# Designing a minibinder for Yersinia gp16, trial by trial

The target was the Mu-like prophage protein gp16 from Yersinia.

Target sequence: MNKPQIIRLIHIAKSQLKLDDDTYRVLLANAANGKTSCSVMSFQELQDVYSEFQQRGFKRHFKKPTPRVKPNSKGLSRAAEIPKIRAVWNTMFLHGFVGSDDELALNAYVKRMTSQLNKGVGVAEVGWLDGWLAFRVLECIKQWHIRLMLESMVARRKALPVNPMTGDESRDYPVIANAYEASL

Starting binder sequence: MKVLTRSQFRRWLKHTQFGGPPPDDVPLDEPGDDIPMTPEQEAIFERDWAGYQAFVAEQEAAQ

This is the structural model for those sequences.
């Protein structure tokens, strides 16, 4: 893990353990040489804080919401890809790769990714994606998440999954996500 | 902003599908036809170029 990822996971742990701010700051200070803010901690101090929260019951839960296609096609979006895009984004957040599970951040990504394909007019919200643009965004976000997971496994010297049909490294999103989570 | 040429779409796809972190705007003013791709990436490019052309045709039909 790198510093930004550890800091994001510490903030997730605060929320999951339902720590008030005073208790949180005391736990930081006790584990990190009196420091009460993650922003001033060394990598080792961040690891020590993270270990402390794990000892106090923080567990990384990777259950994904089941993607559903709802009557979004009547007023929001008709694309079956939209629930899948949201599921990938939430999984990236739970992995600590993105800083927010807020849909505003996902919408900014969607707008950026669609702008040059849609004559400079990016799709402002994920729920407005339709047709080929929804497919394109889903493919891009999956590949981005795959790269992050593979880079983490390589940096931690973990075995990478292989495609049994070809013998090459797998690029299948569910396979890589399962391997990444098992490697933690 | 105009419909992307084949060369511009190739550059966009290489950067956004096969590249690193999430992109800022892709620089489309350089030719994409000289960008190296593996045989697997070439197959994905041909599929997605055809999809983009169909998307553009559908938008023009709706105008």
């Amino acid at each position: 893990m790198n510093k930004p990822q550890i800091i994001r996971l510490i903030h997730i742990a605060k929320s999951q353990l339902k720590l008030d701010d005073d208790t949180y700051r005391v736990l930081l200070a006790n584990a990190a040489n009196g420091k009460t803010s993650c922003s001033v901690m060394s990598f080792q101090e961040l690891q020590d804080v993270y270990s402390e929260f794990q000892q106090r019951g923080f567990k990384r839960h990777f259950k994904k919401p089941t993607p559903r296609v709802k009557p979004n096609s009547k007023g929001l979006s008709r694309a079956a890809e939209i629930p899948k895009i949201r599921a990938v984004w939430n999984t990236m957040f739970l992995h600590g790769f993105v800083g927010s599970d807020d849909e505003l951040a996902l919408n900014a990504y969607v707008k950026r990714m669609t702008s040059q394909l849609n004559k400079g007019v990016g799709v402002a919200e994920v729920g407005w994606l339709d047709g080929w643009l929804a497919f394109r965004v889903l493919e891009c976000i999956k590949q981005w998440h795959i790269r992050l997971m593979l880079e983490s496994m390589v940096a931690r010297r973990k075995a990478l999954p292989v495609n049994p049909m070809t013998g090459d490294e797998s690029r299948d999103y569910p396979v890589i996500a399962n391997a990444y989570e098992a490697s933690l | 902003m105009k419909v992307l040429t084949r060369s511009q779409f190739r550059r966009w796809l290489k950067h956004t599908q096969f590249g690193g972190p999430p992109p800022d705007d892709v620089p489309l003013d350089e030719p994409g036809d000289d960008i190296p791709m593996t045989p697997e990436q070439e197959a994905i490019f041909e599929r997605d170029w055809a999809g983009y052309q169909a998307f553009v045709a559908e938008q023009e039909a709706a105008q």

All structures and binding outcomes described here were predicted by computer, and none was measured.

## Trial 1: F9L, D48N and Q59F

The starting binder, the first template, received F9L, D48N and Q59F. Its F9, in helix 1, rested against target L117 and W132. In helix 2, D48 formed a salt bridge with target R136, while Q59 had no consistent partner.

Predicted affinity was far lower, with no reliable binding pose, and the template was kept. Leucine offers less packing surface than phenylalanine, and asparagine lacks aspartate's charge. Either could have mattered, but the three effects could not be separated.

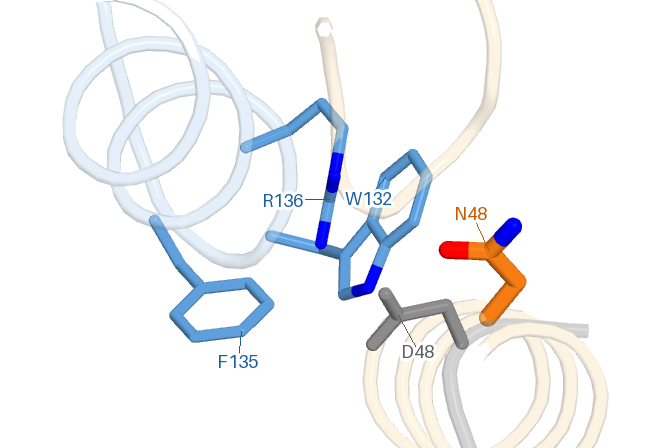
Binder D48N overlaid on the template's pose near target W132, F135 and R136, with the old side chain gray, the new one orange and target residues blue. Only one of the repeated predictions is pictured each time, with dashes for its possible hydrogen bonds; the text counts only contacts that most of the models share.

## Trial 2: D48Y

D48Y changed only the binder's salt-bridge partner for target R136. It was predicted to destabilize the complex greatly and was dropped. The variant could not be placed with confidence, plausibly because a bulky, neutral ring cannot replace a compact carboxylate beside arginine.

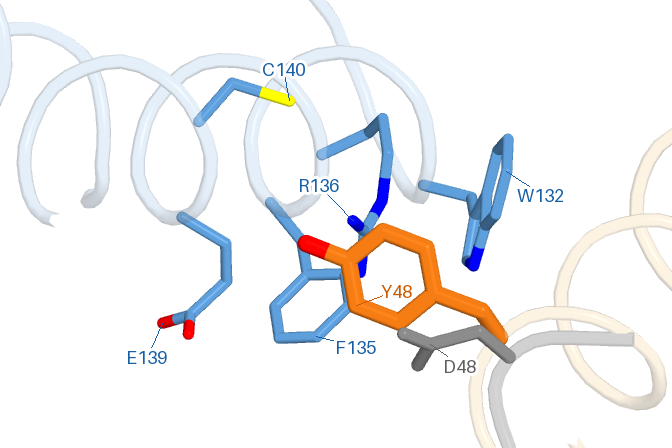
Binder D48Y overlaid near target W132, F135, R136, E139 and C140.

## Trial 3: F55V

F55V replaced a ring in binder helix 2 that lay against target W132 and L133. Predicted affinity fell sharply, so F55 stayed. No dependable pose emerged. Valine is hydrophobic too, but it was probably too short to cover this patch, and its branched shape suits helices less well.

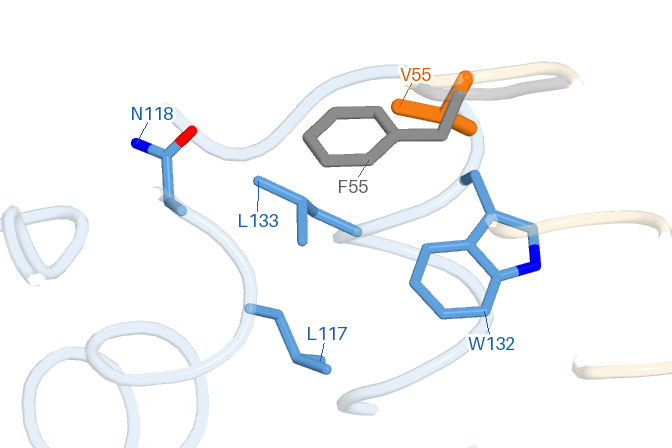
Binder F55V overlaid near target L117, N118, W132 and L133.

## Trial 4: M1N

M1N altered the binder's first residue, which leaned on target loop residues K119 and G120. The mutation was predicted to stabilize the complex, and the variant became the template.

N1 made a backbone-to-backbone hydrogen bond with target K119. Since that bond used no side-chain atoms, the benefit may have been indirect, with a smaller, polar residue letting the terminus settle against the loop.

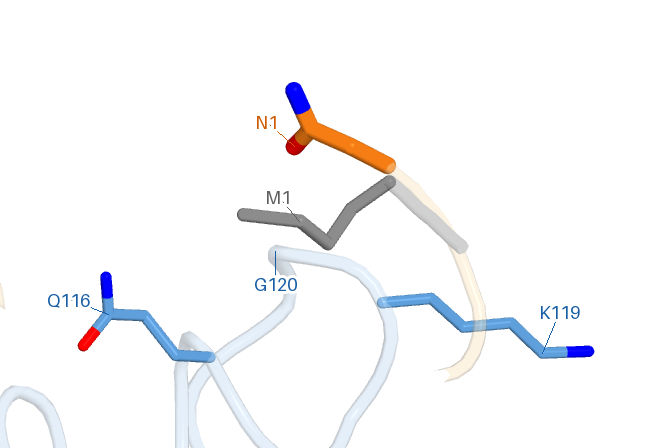
Binder M1N with target Q116, K119 and G120.

## Trial 5: Q17Y, G19R and P23V

Q17Y and G19R changed binder helix 1, and P23V the following loop. Q17 hydrogen-bonded to target R136 and touched Q143, and both Q17 and G19 had backbone hydrogen bonds with target R147. P23 grazed target R112 and M113.

Predicted affinity was higher, and all three mutations entered the template. Y17 lay against target E139, C140 and Q143 and kept the R147 bond, whereas R19 only brushed target R147, and V23 target R112. Binder P21 gained contact with target Y109, binder P22 traded packing against Y109 and W144 for a backbone hydrogen bond with R112, and binder G20 lost its R147 bond. The broad tyrosine ring may have helped, but no mutation was tested alone.

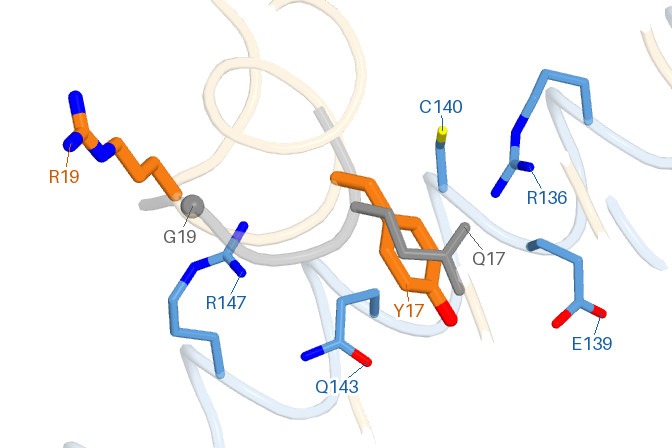
Binder Q17Y and G19R with target R136, E139, C140, Q143 and R147.

## Trial 6: L4Q, Y17F and Q63E

This trial combined L4Q, Y17F and Q63E. Binder L4 lightly touched target Q116 and L117, and binder Q63 grazed K119. Y17 covered target E139, C140 and Q143, with its backbone bond to R147.

The set was predicted to be strongly destabilizing and was discarded. Without a reliable pose, the cause stayed open. Removing tyrosine's hydroxyl might have mattered, but so might the new polarity at position 4 or the charge at 63.

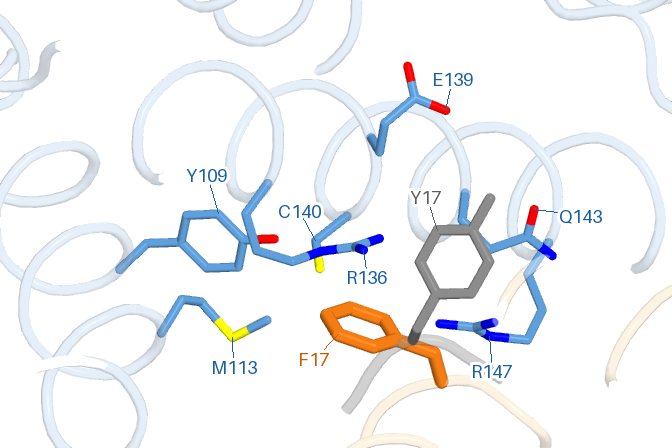
Binder Y17F overlaid near target residues including R136, E139, C140, Q143 and R147.

## Trial 7: N1T

N1T revisited the binder's terminus, which in this template rested against target K119. Predicted affinity was essentially unchanged, and N1 was retained. Threonine only skimmed K119, suggesting that a small polar residue could serve here without close packing.

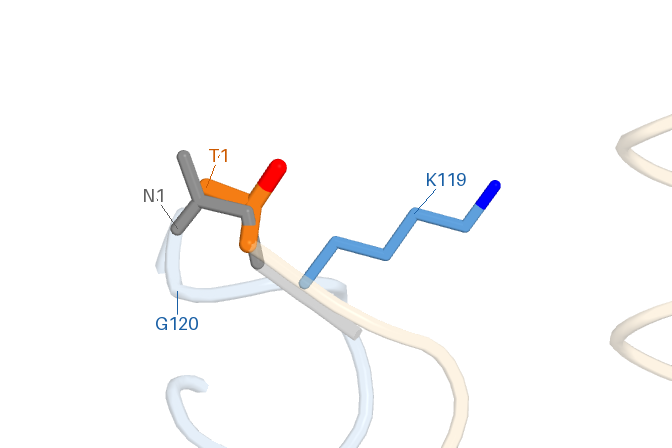
Binder N1T with target K119 and G120.

## Trial 8: D48E

D48E added one methylene to the binder side chain paired with target R136. Predicted affinity was lower, so the template kept aspartate.

E48 still formed the salt bridge and also packed against R136. Binder Y17 gained contact with that arginine, and binder R47 no longer held its positive charge close to it. These apparently favorable changes did not explain the result. The longer, more flexible glutamate may have been costlier to hold in place.

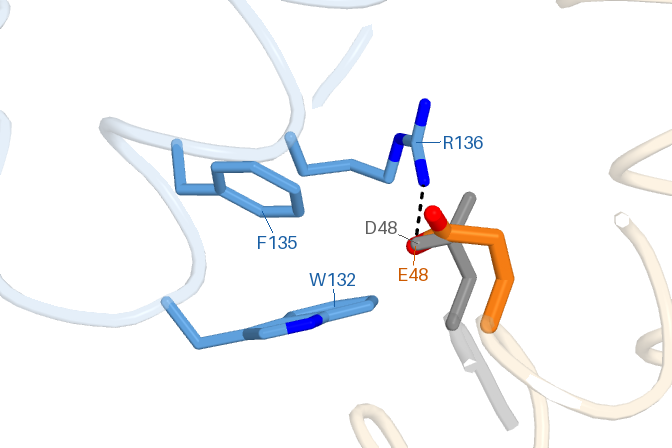
Binder D48E with target W132, F135 and R136.

## Trial 9: Y17N

Y17N put a small amide in place of the binder ring spanning target E139, C140 and Q143. Predicted affinity was far lower, and Y17 remained. No trustworthy pose was found. Asparagine can hydrogen-bond, but it is shorter than both tyrosine and the original glutamine, so it probably lacked the reach needed here.

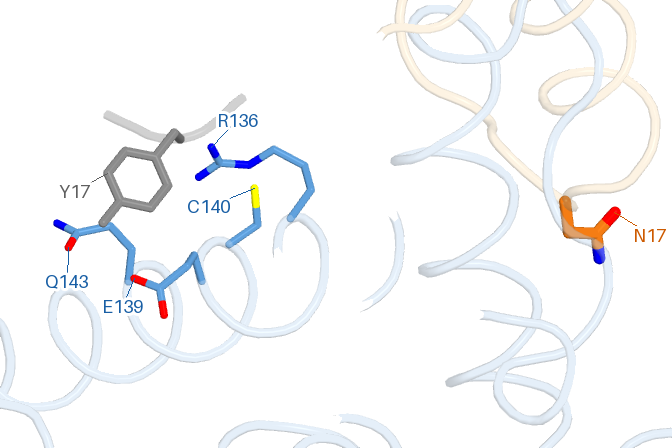
Binder Y17N overlaid near target R136, E139, C140 and Q143.

## Trial 10: L28Y

L28Y enlarged a binder loop residue that made only glancing contact with target Q116. It was predicted to destabilize the complex severely and was not kept. The variant had no convincing pose, and so faint a contact did not explain the loss. Leucine may have helped shape the binder's own loop in a way tyrosine could not.

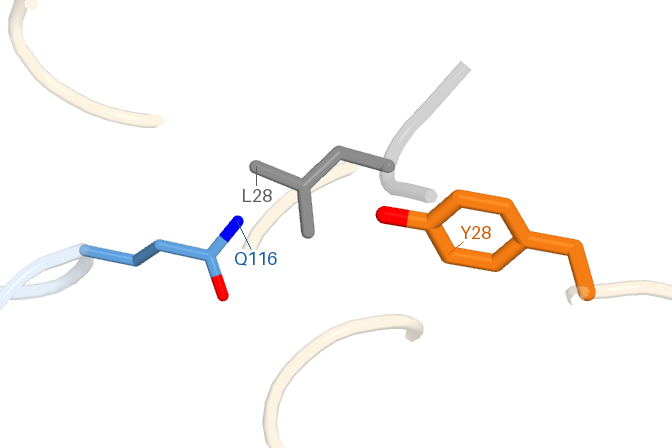
Binder L28Y overlaid near target Q116.

## Trial 11: Y17N, Y52W and F55I

Y17N, Y52W and F55I changed three binder aromatics. Y17 contacted target E139, C140 and Q143, Y52 sat against target L117 and W132, and F55 against target W132 and L133.

Predicted affinity dropped steeply, leaving the template as it was. No reliable pose remained. Y17N alone had already produced such a result, so this trial said little about the other two mutations.

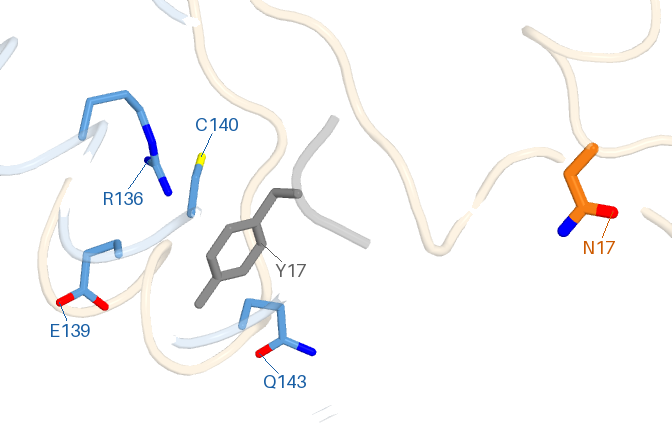
Binder Y17N from the triple variant, overlaid near target R136, E139, C140 and Q143.

## Trial 12: Y52L

Y52L swapped the binder ring beside target L117 and W132 for an aliphatic side chain. A large destabilization was predicted, and Y52 stayed. The variant's placement was uncertain. As at position 55, hydrophobicity alone seemed insufficient, and the ring's flat surface, its hydroxyl or both probably mattered.

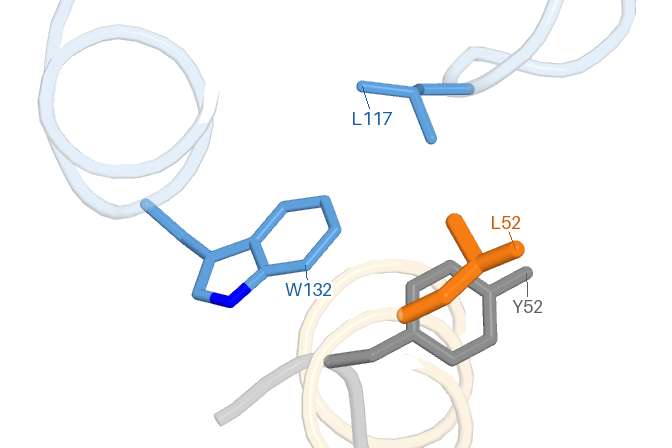
Binder Y52L with target L117 and W132.

## Trial 13: P21L

P21L replaced a binder loop proline that touched target Y109 and W144. Predicted affinity rose, and the mutation joined the template.

L21 lay against target R147 instead. Binder W12 gained packing with target M113 and C140 and a hydrogen bond to Q116. Meanwhile, binder P22 lost its backbone bond with target R112, and binder D25 and V26 lost their contacts with Q116. Releasing proline's backbone constraint may have let the loop rearrange and the tryptophan seat more fully, spreading the effect beyond the mutated site.

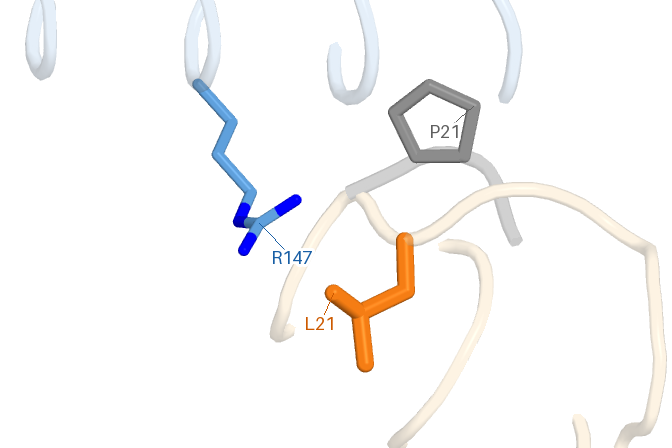
Binder P21L beside target R147, with the earlier binder overlaid on the new pose.

## Trial 14: V3M, L4D and E60D

V3M, L4D and E60D were made together. Binder V3 rested on target K119, which binder E60 just reached, and L4 brushed target Q116 and L117.

Predicted affinity was much lower, and none was carried forward. No dependable pose was available to show why. As in trial 6, a polar residue had replaced L4, hinting that leucine mattered, but both trials included other mutations.

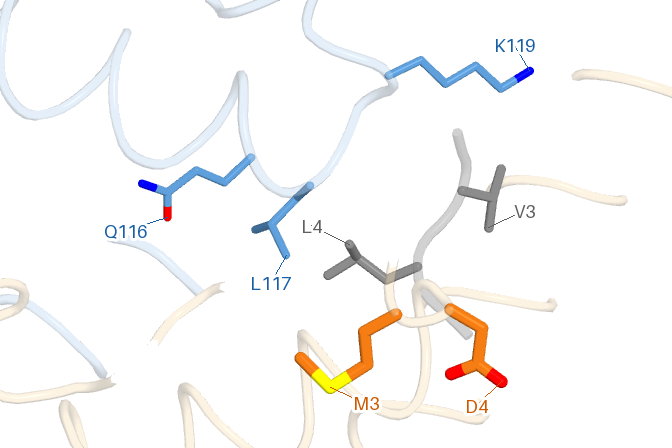
Binder L4D and V3M overlaid near target Q116, L117 and K119.

## Trial 15: D48E

D48E was now made on the template containing L21, where D48 still paired with target R136. Predicted affinity was far lower, and aspartate was again retained.

This time the binder shifted its pose, and E48 had no consistent target partner. Binder W12 lost its hydrogen bond to target Q116, Y17 its contact with target C140, and V23 its contact with target Y109. Both glutamate trials suggested that length mattered as well as charge, with a penalty that depended on the rest of the binder.

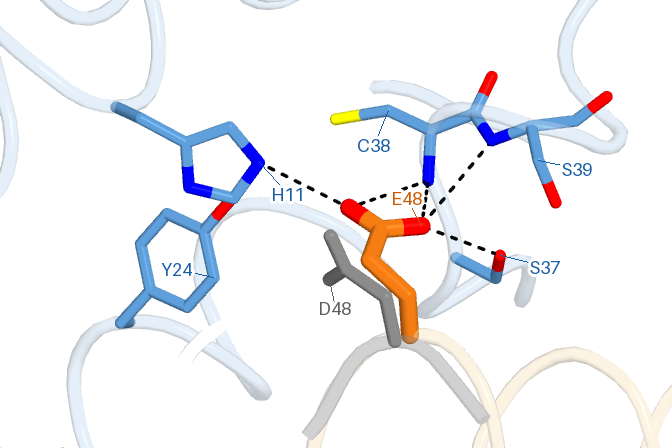
Binder D48E with target H11, Y24, S37, C38 and S39, the earlier binder overlaid on the new pose.

## Trial 16: L13M

L13M changed a residue in binder helix 1 that only grazed target R136. It was predicted to destabilize the complex and was set aside. M13 packed against R136, and binder V26 gained contact with target Q116, so the contacts did not account for the decline. Methionine's flexibility may have cost more than the packing returned.

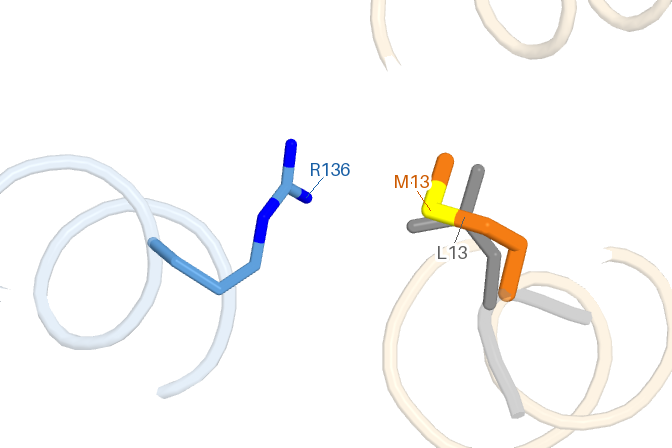
Binder L13M with target R136.

## Trial 17: V3Y

V3Y placed a ring where the binder's valine had leaned on target K119. It was predicted to stabilize the complex, and the variant became the template. Y3 kept the K119 contact and also reached target N118. The larger side chain probably covered more of this loop, where a ring can lie along lysine's hydrocarbon stem.

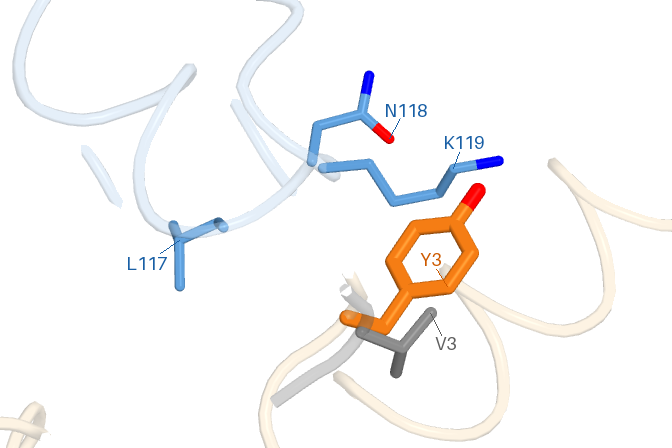
Binder V3Y with target L117, N118 and K119.

## Trial 18: L13I, P22V and V23S

This variant carried L13I, P22V and V23S. Binder L13 skimmed target R136, and P22 sat against target W144. V23 by now nestled among target Y109, R112 and M113, with a backbone hydrogen bond to Q116.

Predicted affinity was far lower, and the template stood. No reliable pose emerged. Serine would offer much less packing surface than valine, although losing proline's rigidity or putting isoleucine in the helix could also have contributed.

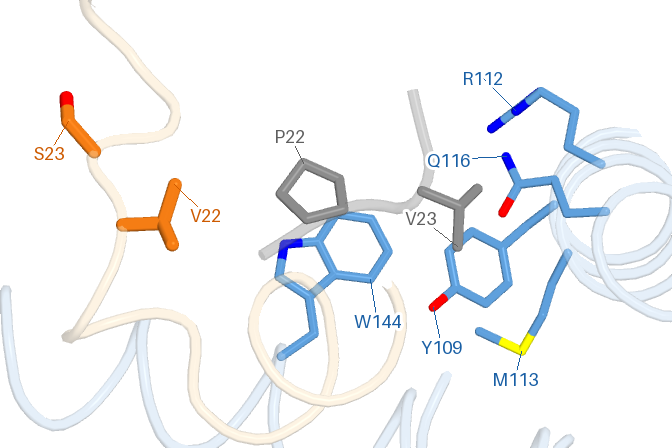
Binder V23S and P22V overlaid near target Y109, R112, M113, Q116 and W144.

## The final design

The best design came from trial 17 and carried M1N, V3Y, Q17Y, G19R, P21L and P23V. Its predicted affinity was far higher than the starting binder's, and its interface was modelled with confidence.

Final binder sequence: NKYLTRSQFRRWLKHTYFRGLPVDDVPLDEPGDDIPMTPEQEAIFERDWAGYQAFVAEQEAAQ

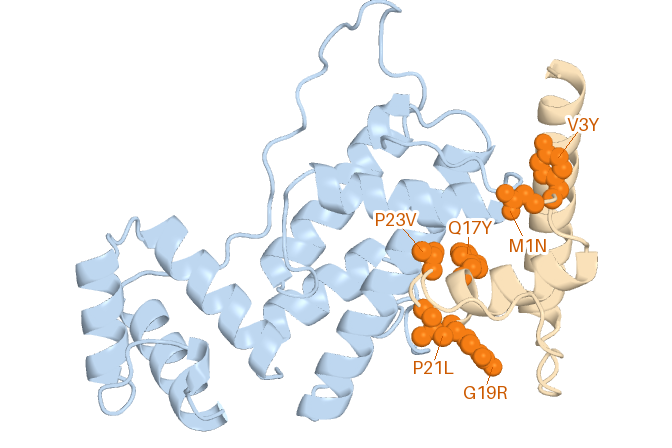
The whole final complex, with the target pale blue, the binder pale orange and side chains that differ from the start as orange spheres.

## What this target wants from a binder

The predictions favored aromatic side chains around target L117, W132 and L133, supplied by binder F9, Y52 and F55, with single mutations supporting the last two. They also favored a short acidic residue, binder D48, opposite target R136, and tyrosine at binder position 17 across target E139, C140 and Q143. Binder W12 contacted target M113, Q116, L117, R136 and C140, and binder D24 formed a salt bridge with target R112, but neither was varied.

At the edges, predicted binding benefited from a small polar residue at binder position 1, tyrosine at 3 against target N118 and K119, and leucine at 21 beside target R147. Binder P22 and V23 added nonpolar packing, although their contributions were never isolated.

The predictions argued against small aliphatic replacements at binder positions 52 and 55, asparagine at 17, glutamate or tyrosine at 48, methionine at 13 and tyrosine at 28. Extra contacts alone were an unreliable guide, since both variants that added packing against target R136 had lower predicted affinity.